The starting design is a 68-residue minibinder with three helices. The first two lie against the target, NADH-quinone oxidoreductase from Chloroflexota, while the third touches a loop near the end of the target chain.

Target sequence: MSLESEIEEKLREEFKEKILEVKIPGEHRIFVSVPSPQVKELVNYLRQNFGLTHITTISAIDIGDDIEVLYHFFCRGVTIRLRTLVPKTEPVIDTITPIILGAILYEREIQDLLGLKVKDHPDPRRLVLPEDWPEGVYPLRRDYQVGFKGG

Starting binder: DPFYRLHRLLEFYVFRAIDRGYDPEKIFEFKRKALKEILKFVFEGDYSKAKEVENKIKELYKEIFGEQ

Structure prediction before any mutation:
């Protein structure tokens, strides 16, 4: 049994109906989708049971009514993509920094650029946007229009 | 919106690089450099440069990962 198949088996056993989708698109890759309240819990499970410690990046993409958040992990030779959706009207996710500290700057980045609110983040200051950038204006959302004169 | 489109292009290349199993350190380097180009463009607010930034992202991907 491949590691990615073992991960699927254990995740479905532990999280049951909260697993919305699992795909194994090829060797050494697994894609998992869960509701946003289960992300922190699932990341902790992977750390405790599979030794997950490395995060490659976090992507956040405006897909219309929702923001799609993708956590890209690498664990014992397997790429794990954890996918969740949050509504743009209440775009809240839990920080995973107590479990995977390497997420800290990626979480600040998606707050700045897409307007995610990362609950309980240990240092939620702006990272990439200038100090005088208007609050509530997120330049990588689909509805962004140039109305701020920064240059 | 050209900023959104450039972001989608960046994320497409990130997904492609991850799917191809490229070195995570090189993926980090690519994302950092590409995002820096997009943010420079955002701060300047000059939509006419969108194609130039798109081309820079494509060339950066080819350069870092050695693809055609």
């Amino acid at each position: 049994m491949s590691l990615e198949s073992e991960i699927e088996e254990k995740l479905r056993e532990e999280f049951k109906e909260k697993i919305l989708e699992v795909k194994i698109p090829g060797e050494h890759r697994i894609f998992v989708s869960v509701p946003s309240p289960q992300v922190k819990e699932l990341v902790n499970y992977l750390r405790q049971n599979f030794g997950l410690t490395h995060i490659t990046t976090i992507s956040a993409i405006d897909i219309g009514d929702d923001i799609e958040v993708l956590y890209h992990f690498f664990c014992r030779g397997v790429t794990i993509r954890l996918r969740t959706l949050v509504p743009k009207t209440e775009p809240v996710i839990d920080t995973i920094t107590p479990i995977i500290l390497g997420a800290i700057l990626y979480e600040r980045e998606i707050q700045d650029l897409l307007g995610l609110k990362v609950k309980d983040h240990p240092d939620p200051r702006r990272l990439v946007l200038p100090e005088d950038w208007p609050e509530g204006v997120y330049p990588l959302r689909r509805d962004y229009q140039v109305g701020f004169k920064g240059g | 919106d050209p900023f959104y489109r450039l972001h989608r292009l960046l994320e497409f290349y990130v997904f492609r690089a991850i799917d191809r199993g490229y070195d995570p350190e090189k993926i980090f380097e690519f994302k950092r450099k590409a995002l820096k180009e997009i943010l420079k463009f955002v701060f300047e607010g000059d939509y006419s440069k969108a194609k130039e930034v798109e081309n820079k992202i494509k060339e950066l991907y080819k350069e870092i990962f050695g693809e055609q």

Helix 1 crosses the target's strands, where binder E11 hydrogen-bonds to S59. Helix 2 meets the target's helical residues Y106, E109 and L113 and the loop around L129. All structures and binding effects here are computed, so experiments might tell a different story.

Round 1. What comes of Y22K, at a binder loop residue with no lasting target contact?

Prediction: The rank is about the same, and the starting design remains the baseline, the best design so far. Lysine also stays clear of the target, which probably explains the indifference.

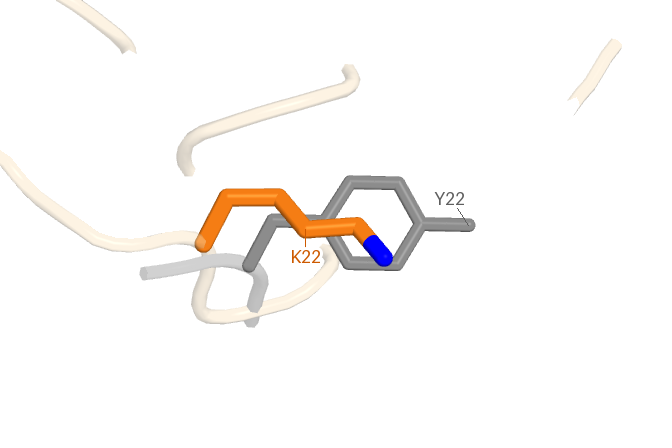
Y22K has no target residue near enough to draw; close-ups show old side chains in gray, new ones in orange and target residues in blue. Here and below, any dashes link polar atoms that lie close in one sampled model; the text follows the consensus of the predictions, so the two can differ.

Round 2. Binder D19 forms a salt bridge with target R29, and binder L39 rests against target L113 and V128. How do D19E and L39N fare together?

Prediction: The variant ranks far lower and is dropped. It has no reliable placement on the target. Glutamate keeps the charge, so polar asparagine in a hydrophobic patch is the likelier cause, though neither change is tested alone.

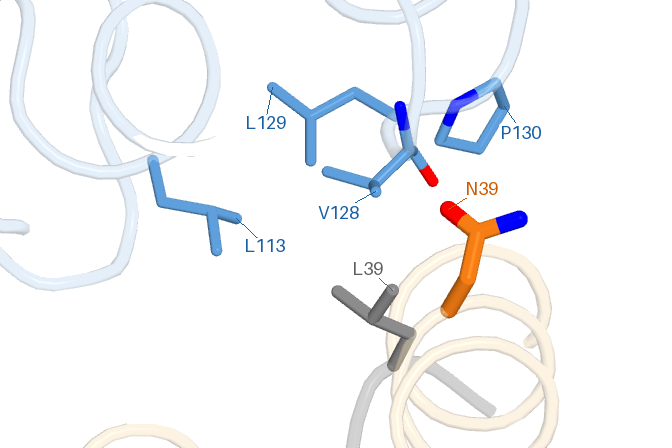
L39N beside target L113, V128, L129 and P130.

Round 3. In helix 1, F3 touches target Y144 and V146, and F15 touches target L70 and H72. What do F3Y and F15D do?

Prediction: The effect is positive, and both enter the baseline. Y3 keeps the same partners, while D15 only grazes target H72 and R81. Binder H7 gains a hydrogen bond to the backbone of target A60, and binder R8 leaves target I61. An acid may suit the nearby arginine, but the credit cannot be divided between the changes.

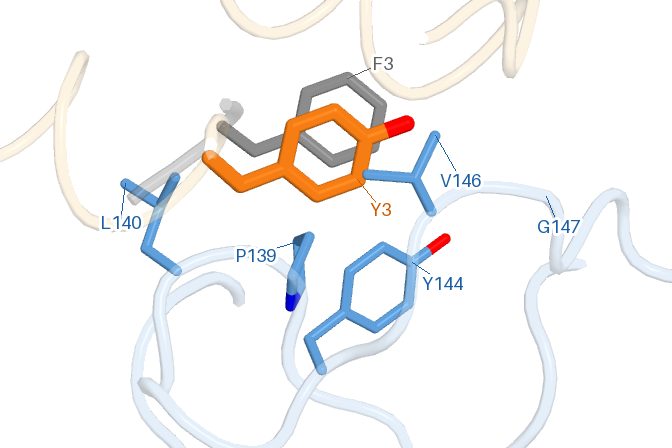
F3Y with target P139, L140, Y144 and V146.

Round 4. Binder Y3 lies against target Y144 and V146, while K31 in helix 2 hydrogen-bonds to target T57 and the I58 backbone and pairs with E109. What about Y3W with K31Y?

Prediction: This pair ranks far lower and is discarded, with no dependable pose emerging. Tyrosine probably cannot replace lysine's charged, hydrogen-bonding tip, although tryptophan's bulk could also contribute.

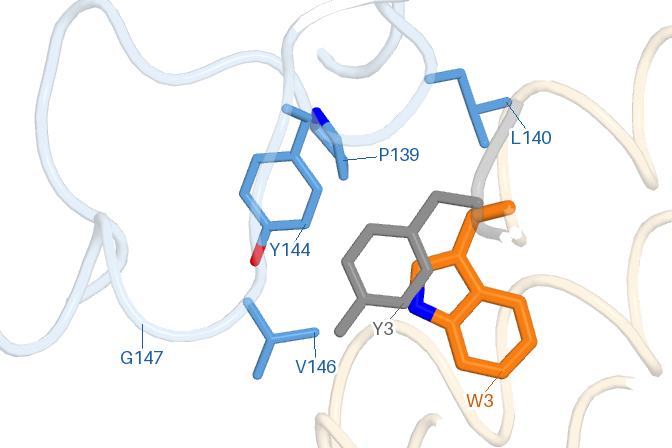
Y3W near target P139, L140, Y144 and V146.

Round 5. In helix 2, F28 contacts target Y106, L39 contacts target L113, and E44 has no regular partner. What follows from F28Y, L39N and E44D?

Prediction: The effect is strongly negative, leaving the placement uncertain and the baseline unchanged. Both variants containing L39N fare badly, which casts suspicion on a polar residue there without isolating it.

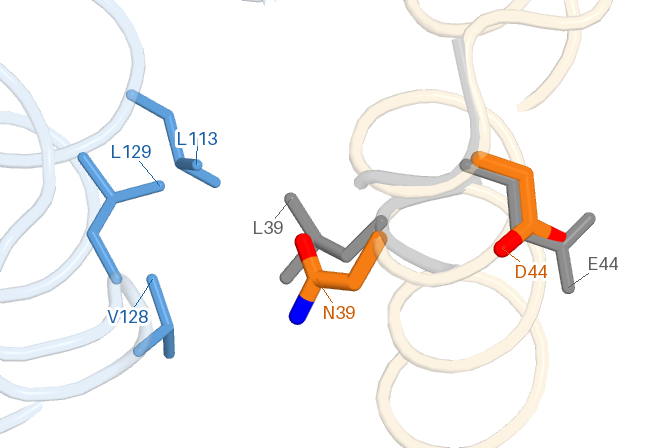
L39N and E44D, overlaid on the baseline pose, with target L113, V128 and L129.

Round 6. The binder's first residue brushes target R141, R142 and Y144. How does D1S compare?

Prediction: It ranks higher and is kept. Serine brushes the same residues, while binder H7 loses its bond to target A60, and binder L39 and V42 ease away from target L113 and Y144, respectively. These contacts do not explain the gain.

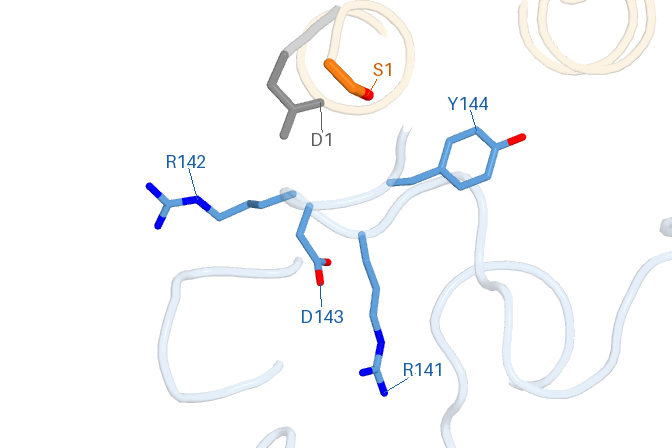
D1S beside target R141, R142, D143 and Y144.

Round 7. Binder E11 hydrogen-bonds to target S59 and lies against I61, while binder V42 meets target W133 and P139. What happens with E11I and V42T?

Prediction: The design ranks lower, so neither stays. I11 still touches S59 and I61 but cannot make the hydrogen bond, and T42 trades its partners for target Y144. Binder L39 regains target L113, while binder Y4 loses its packing against target D62. Either the missing bond or a more polar residue beside W133 could be responsible.

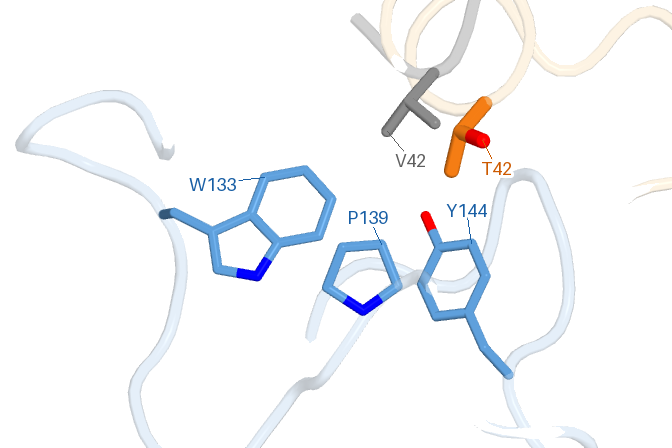
V42T with target W133, P139 and Y144.

Round 8. I18 in helix 1 sits on the target's strand residues H72 and T79. What is the effect of I18V?

Prediction: It is positive, and V18 joins the baseline. Valine contacts target F31 and H72. The backbone of binder R20 gains a hydrogen bond to target R29 as binder D19 loses its salt bridge there. The shorter side chain may let this end of the helix settle more comfortably.

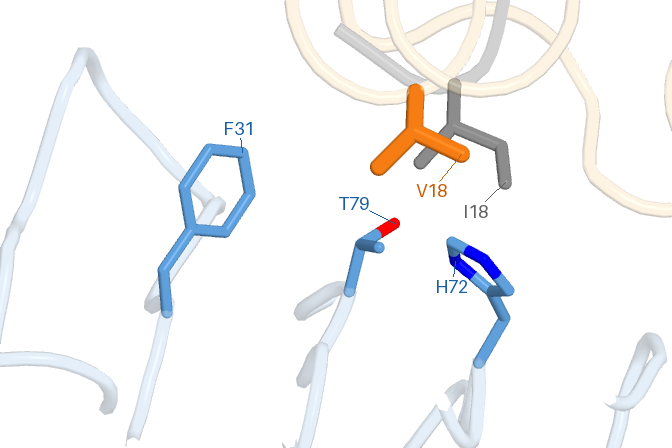
I18V among target F31, H72 and T79.

Round 9. E44 in helix 2 now lies just within reach of target K149. Where does E44Q rank?

Prediction: It ranks lower and is set aside. Q44 has no stable partner, and the contacts of binder V18 with target F31 and binder R20 with target R29 disappear. Removing the charge may cost a loose attraction to K149.

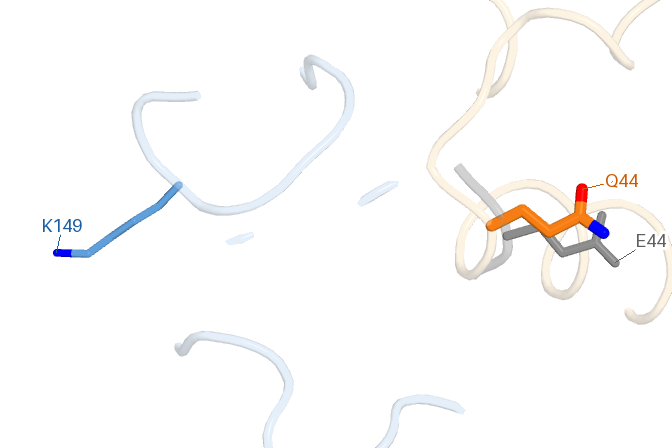
E44Q near target K149.

Round 10. What does E44K do to that same glutamate near target K149?

Prediction: The effect is strongly negative, so E44 stays. K44 finds no partner, binder H7 leaves target I61, and binder K31 loses a hydrogen bond to target S59, though binder D19 picks up target F31. The order of acid, then amide, then base suggests a charge preference despite the minimal contact.

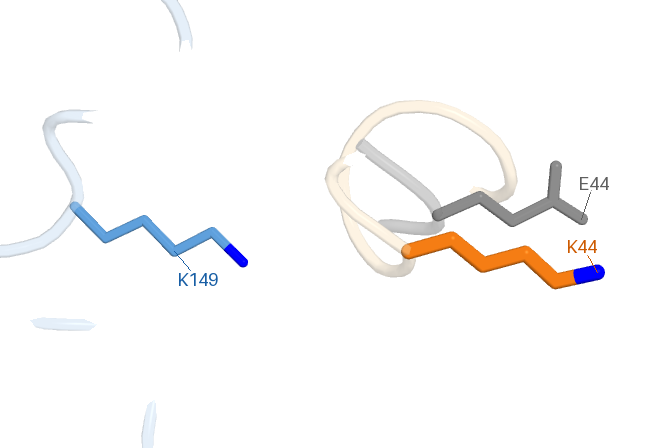
E44K near target K149.

Round 11. Binder R20 hydrogen-bonds through its backbone to target R29. How does R20E fare?

Prediction: It ranks lower, and the baseline holds. That bond is lost and binder V18 leaves target F31, although binder K31 regains its salt bridge with target E109. Since the lost bond uses the backbone, the side chain probably acts indirectly, through the seating of the helix.

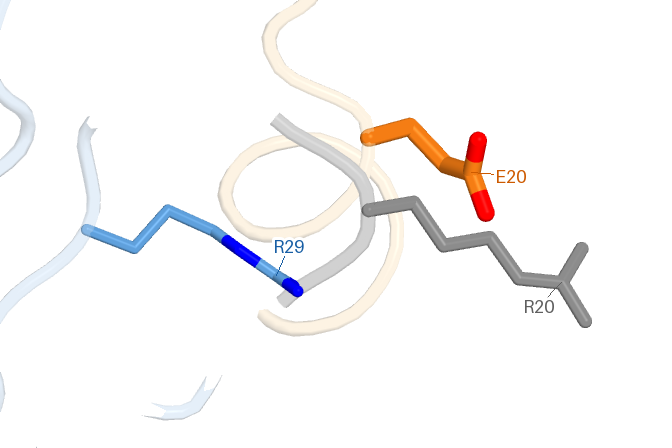
R20E beside target R29.

Round 12. F12 in helix 1 has no persistent target contact. What does F12Y bring?

Prediction: The effect is roughly neutral, and the change is not adopted here. Tyrosine likewise makes no lasting contact, so its hydroxyl appears to add little.

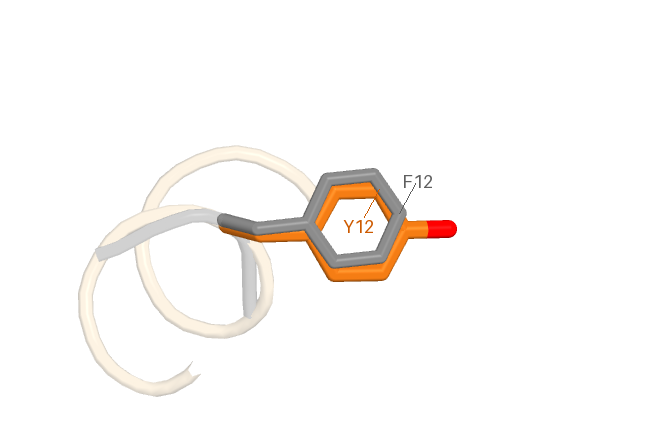
F12Y, with no target residue close enough to show.

Round 13. Binder F12 and Y22 lie off the interface, while V42 touches target W133 and P139. What if F12Y, Y22K and V42L are combined?

Prediction: The combination ranks higher, and all three are carried forward. L42 keeps both partners and adds target Y144. Because the other two changes are each neutral alone, leucine's longer reach among these rings is the likeliest explanation.

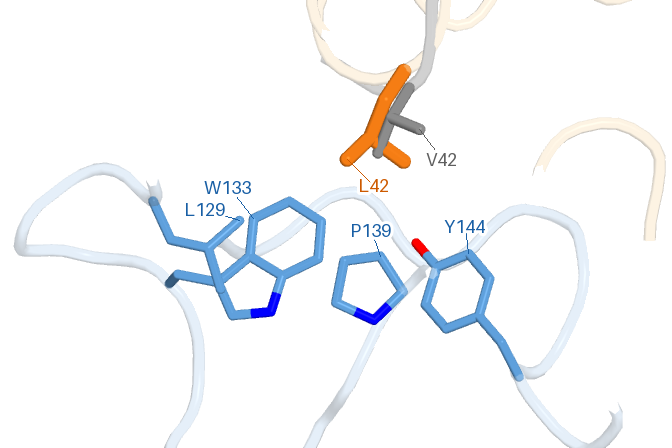
V42L among target L129, W133, P139 and Y144.

Round 14. Binder G21 skims target R29, P24 rests on target F74, and F43 covers target L129, P130 and W133. What results from G21K, P24V and F43L?

Prediction: The trio ranks far lower and is dropped. The binder shifts, with K21 hydrogen-bonding to target T79, V24 meeting target T56 and L43 keeping only W133. Other polar contacts form, but the baseline's salt bridge from binder D15 to target R81 breaks. Reduced aromatic coverage could be to blame, as could a turn reshaped by losing glycine and proline.

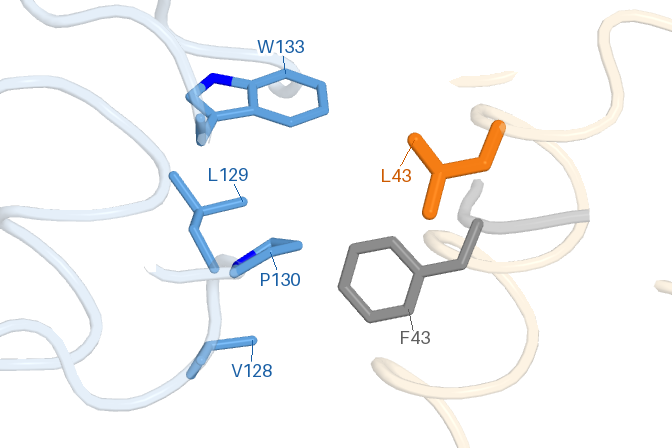
F43L with target V128, L129, P130 and W133.

Round 15. Binder R32 forms a salt bridge with target E109, and binder L39 now only grazes target L113 and V128. How do R32Q and L39I compare?

Prediction: Their effect is strongly negative, and neither is kept. In a shifted pose, Q32 hydrogen-bonds to E109 and I39 nestles against target L113, V128, L129 and W133. Binder Y4 loses packing against target D62 and R141, and the D15 bridge to target R81 breaks. The lost charge or isoleucine's branching may unseat the binder, despite the added local contacts.

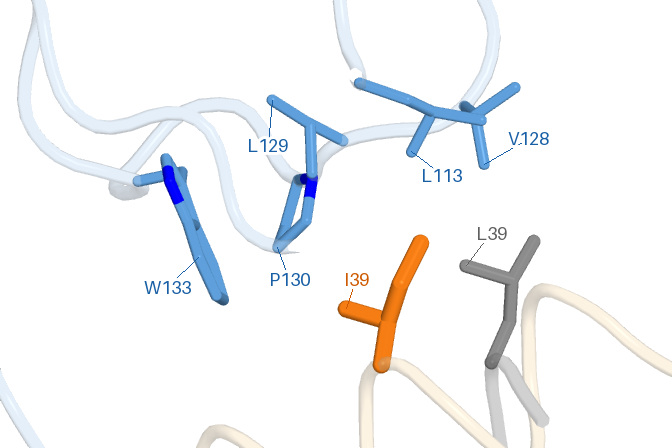
L39I among target L113, V128, L129 and W133.

Round 16. Binder K31 hydrogen-bonds to target T57, S59 and the I58 backbone, while binder L35 lies against target E109 and L113. What do K31I and L35F do?

Prediction: The variant ranks far lower, has no trustworthy pose and is discarded. Isoleucine cannot supply lysine's hydrogen bonds, a plausible cause shared with K31Y, though phenylalanine might also crowd the target helix.

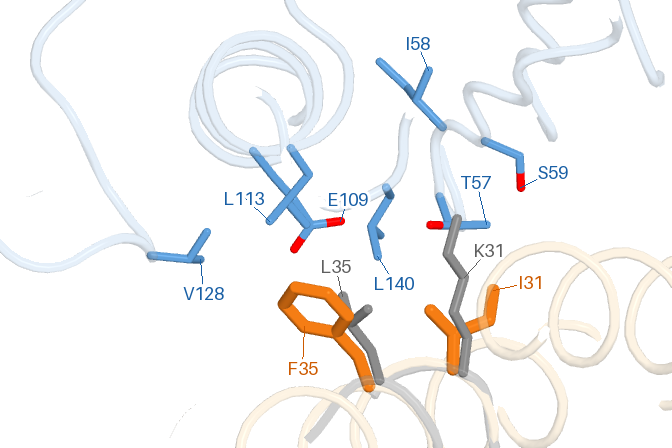
K31I and L35F, overlaid on the baseline pose, with target T57, I58, S59, E109 and L113.

The best design overall comes from round 13 and carries D1S, F3Y, F12Y, F15D, I18V, Y22K and V42L. It ranks far higher than the start, with a confidently predicted interface.

Final binder: SPYYRLHRLLEYYVDRAVDRGKDPEKIFEFKRKALKEILKFLFEGDYSKAKEVENKIKELYKEIFGEQ

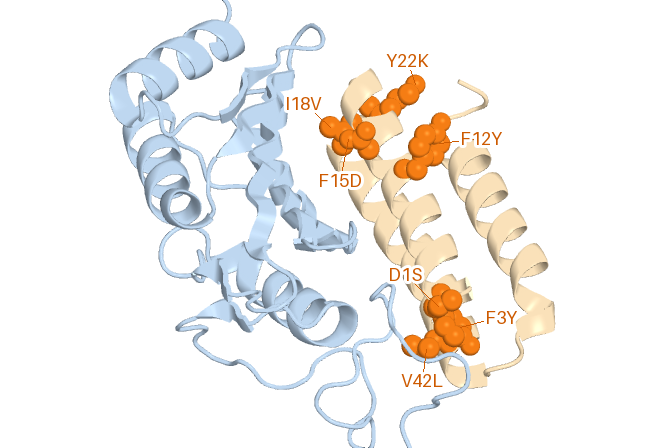
The final complex, with the target pale blue, the binder pale orange and side chains that differ from the start as orange spheres.

What does this target want from a binder? Along helix 1, the predictions favor aromatic Y3 and Y4 against the target's R141 to Y144 loop, E11 bonding to target S59, D15 pairing with target R81, and compact V18 on target F31 and H72. Along helix 2, they favor K31 donating hydrogen bonds to the target's T57 to S59 strand and R32 facing target E109. Hydrophobic F28 and L35 cover target Y106 and L113, while L42 and F43 gather around target W133.

At the edges, the predictions favor serine over aspartate at binder position 1, and argue against removing the charge of E44 or reversing that of R20. Replacing binder K31 or L39 also looks risky, although that evidence comes entirely from combined changes.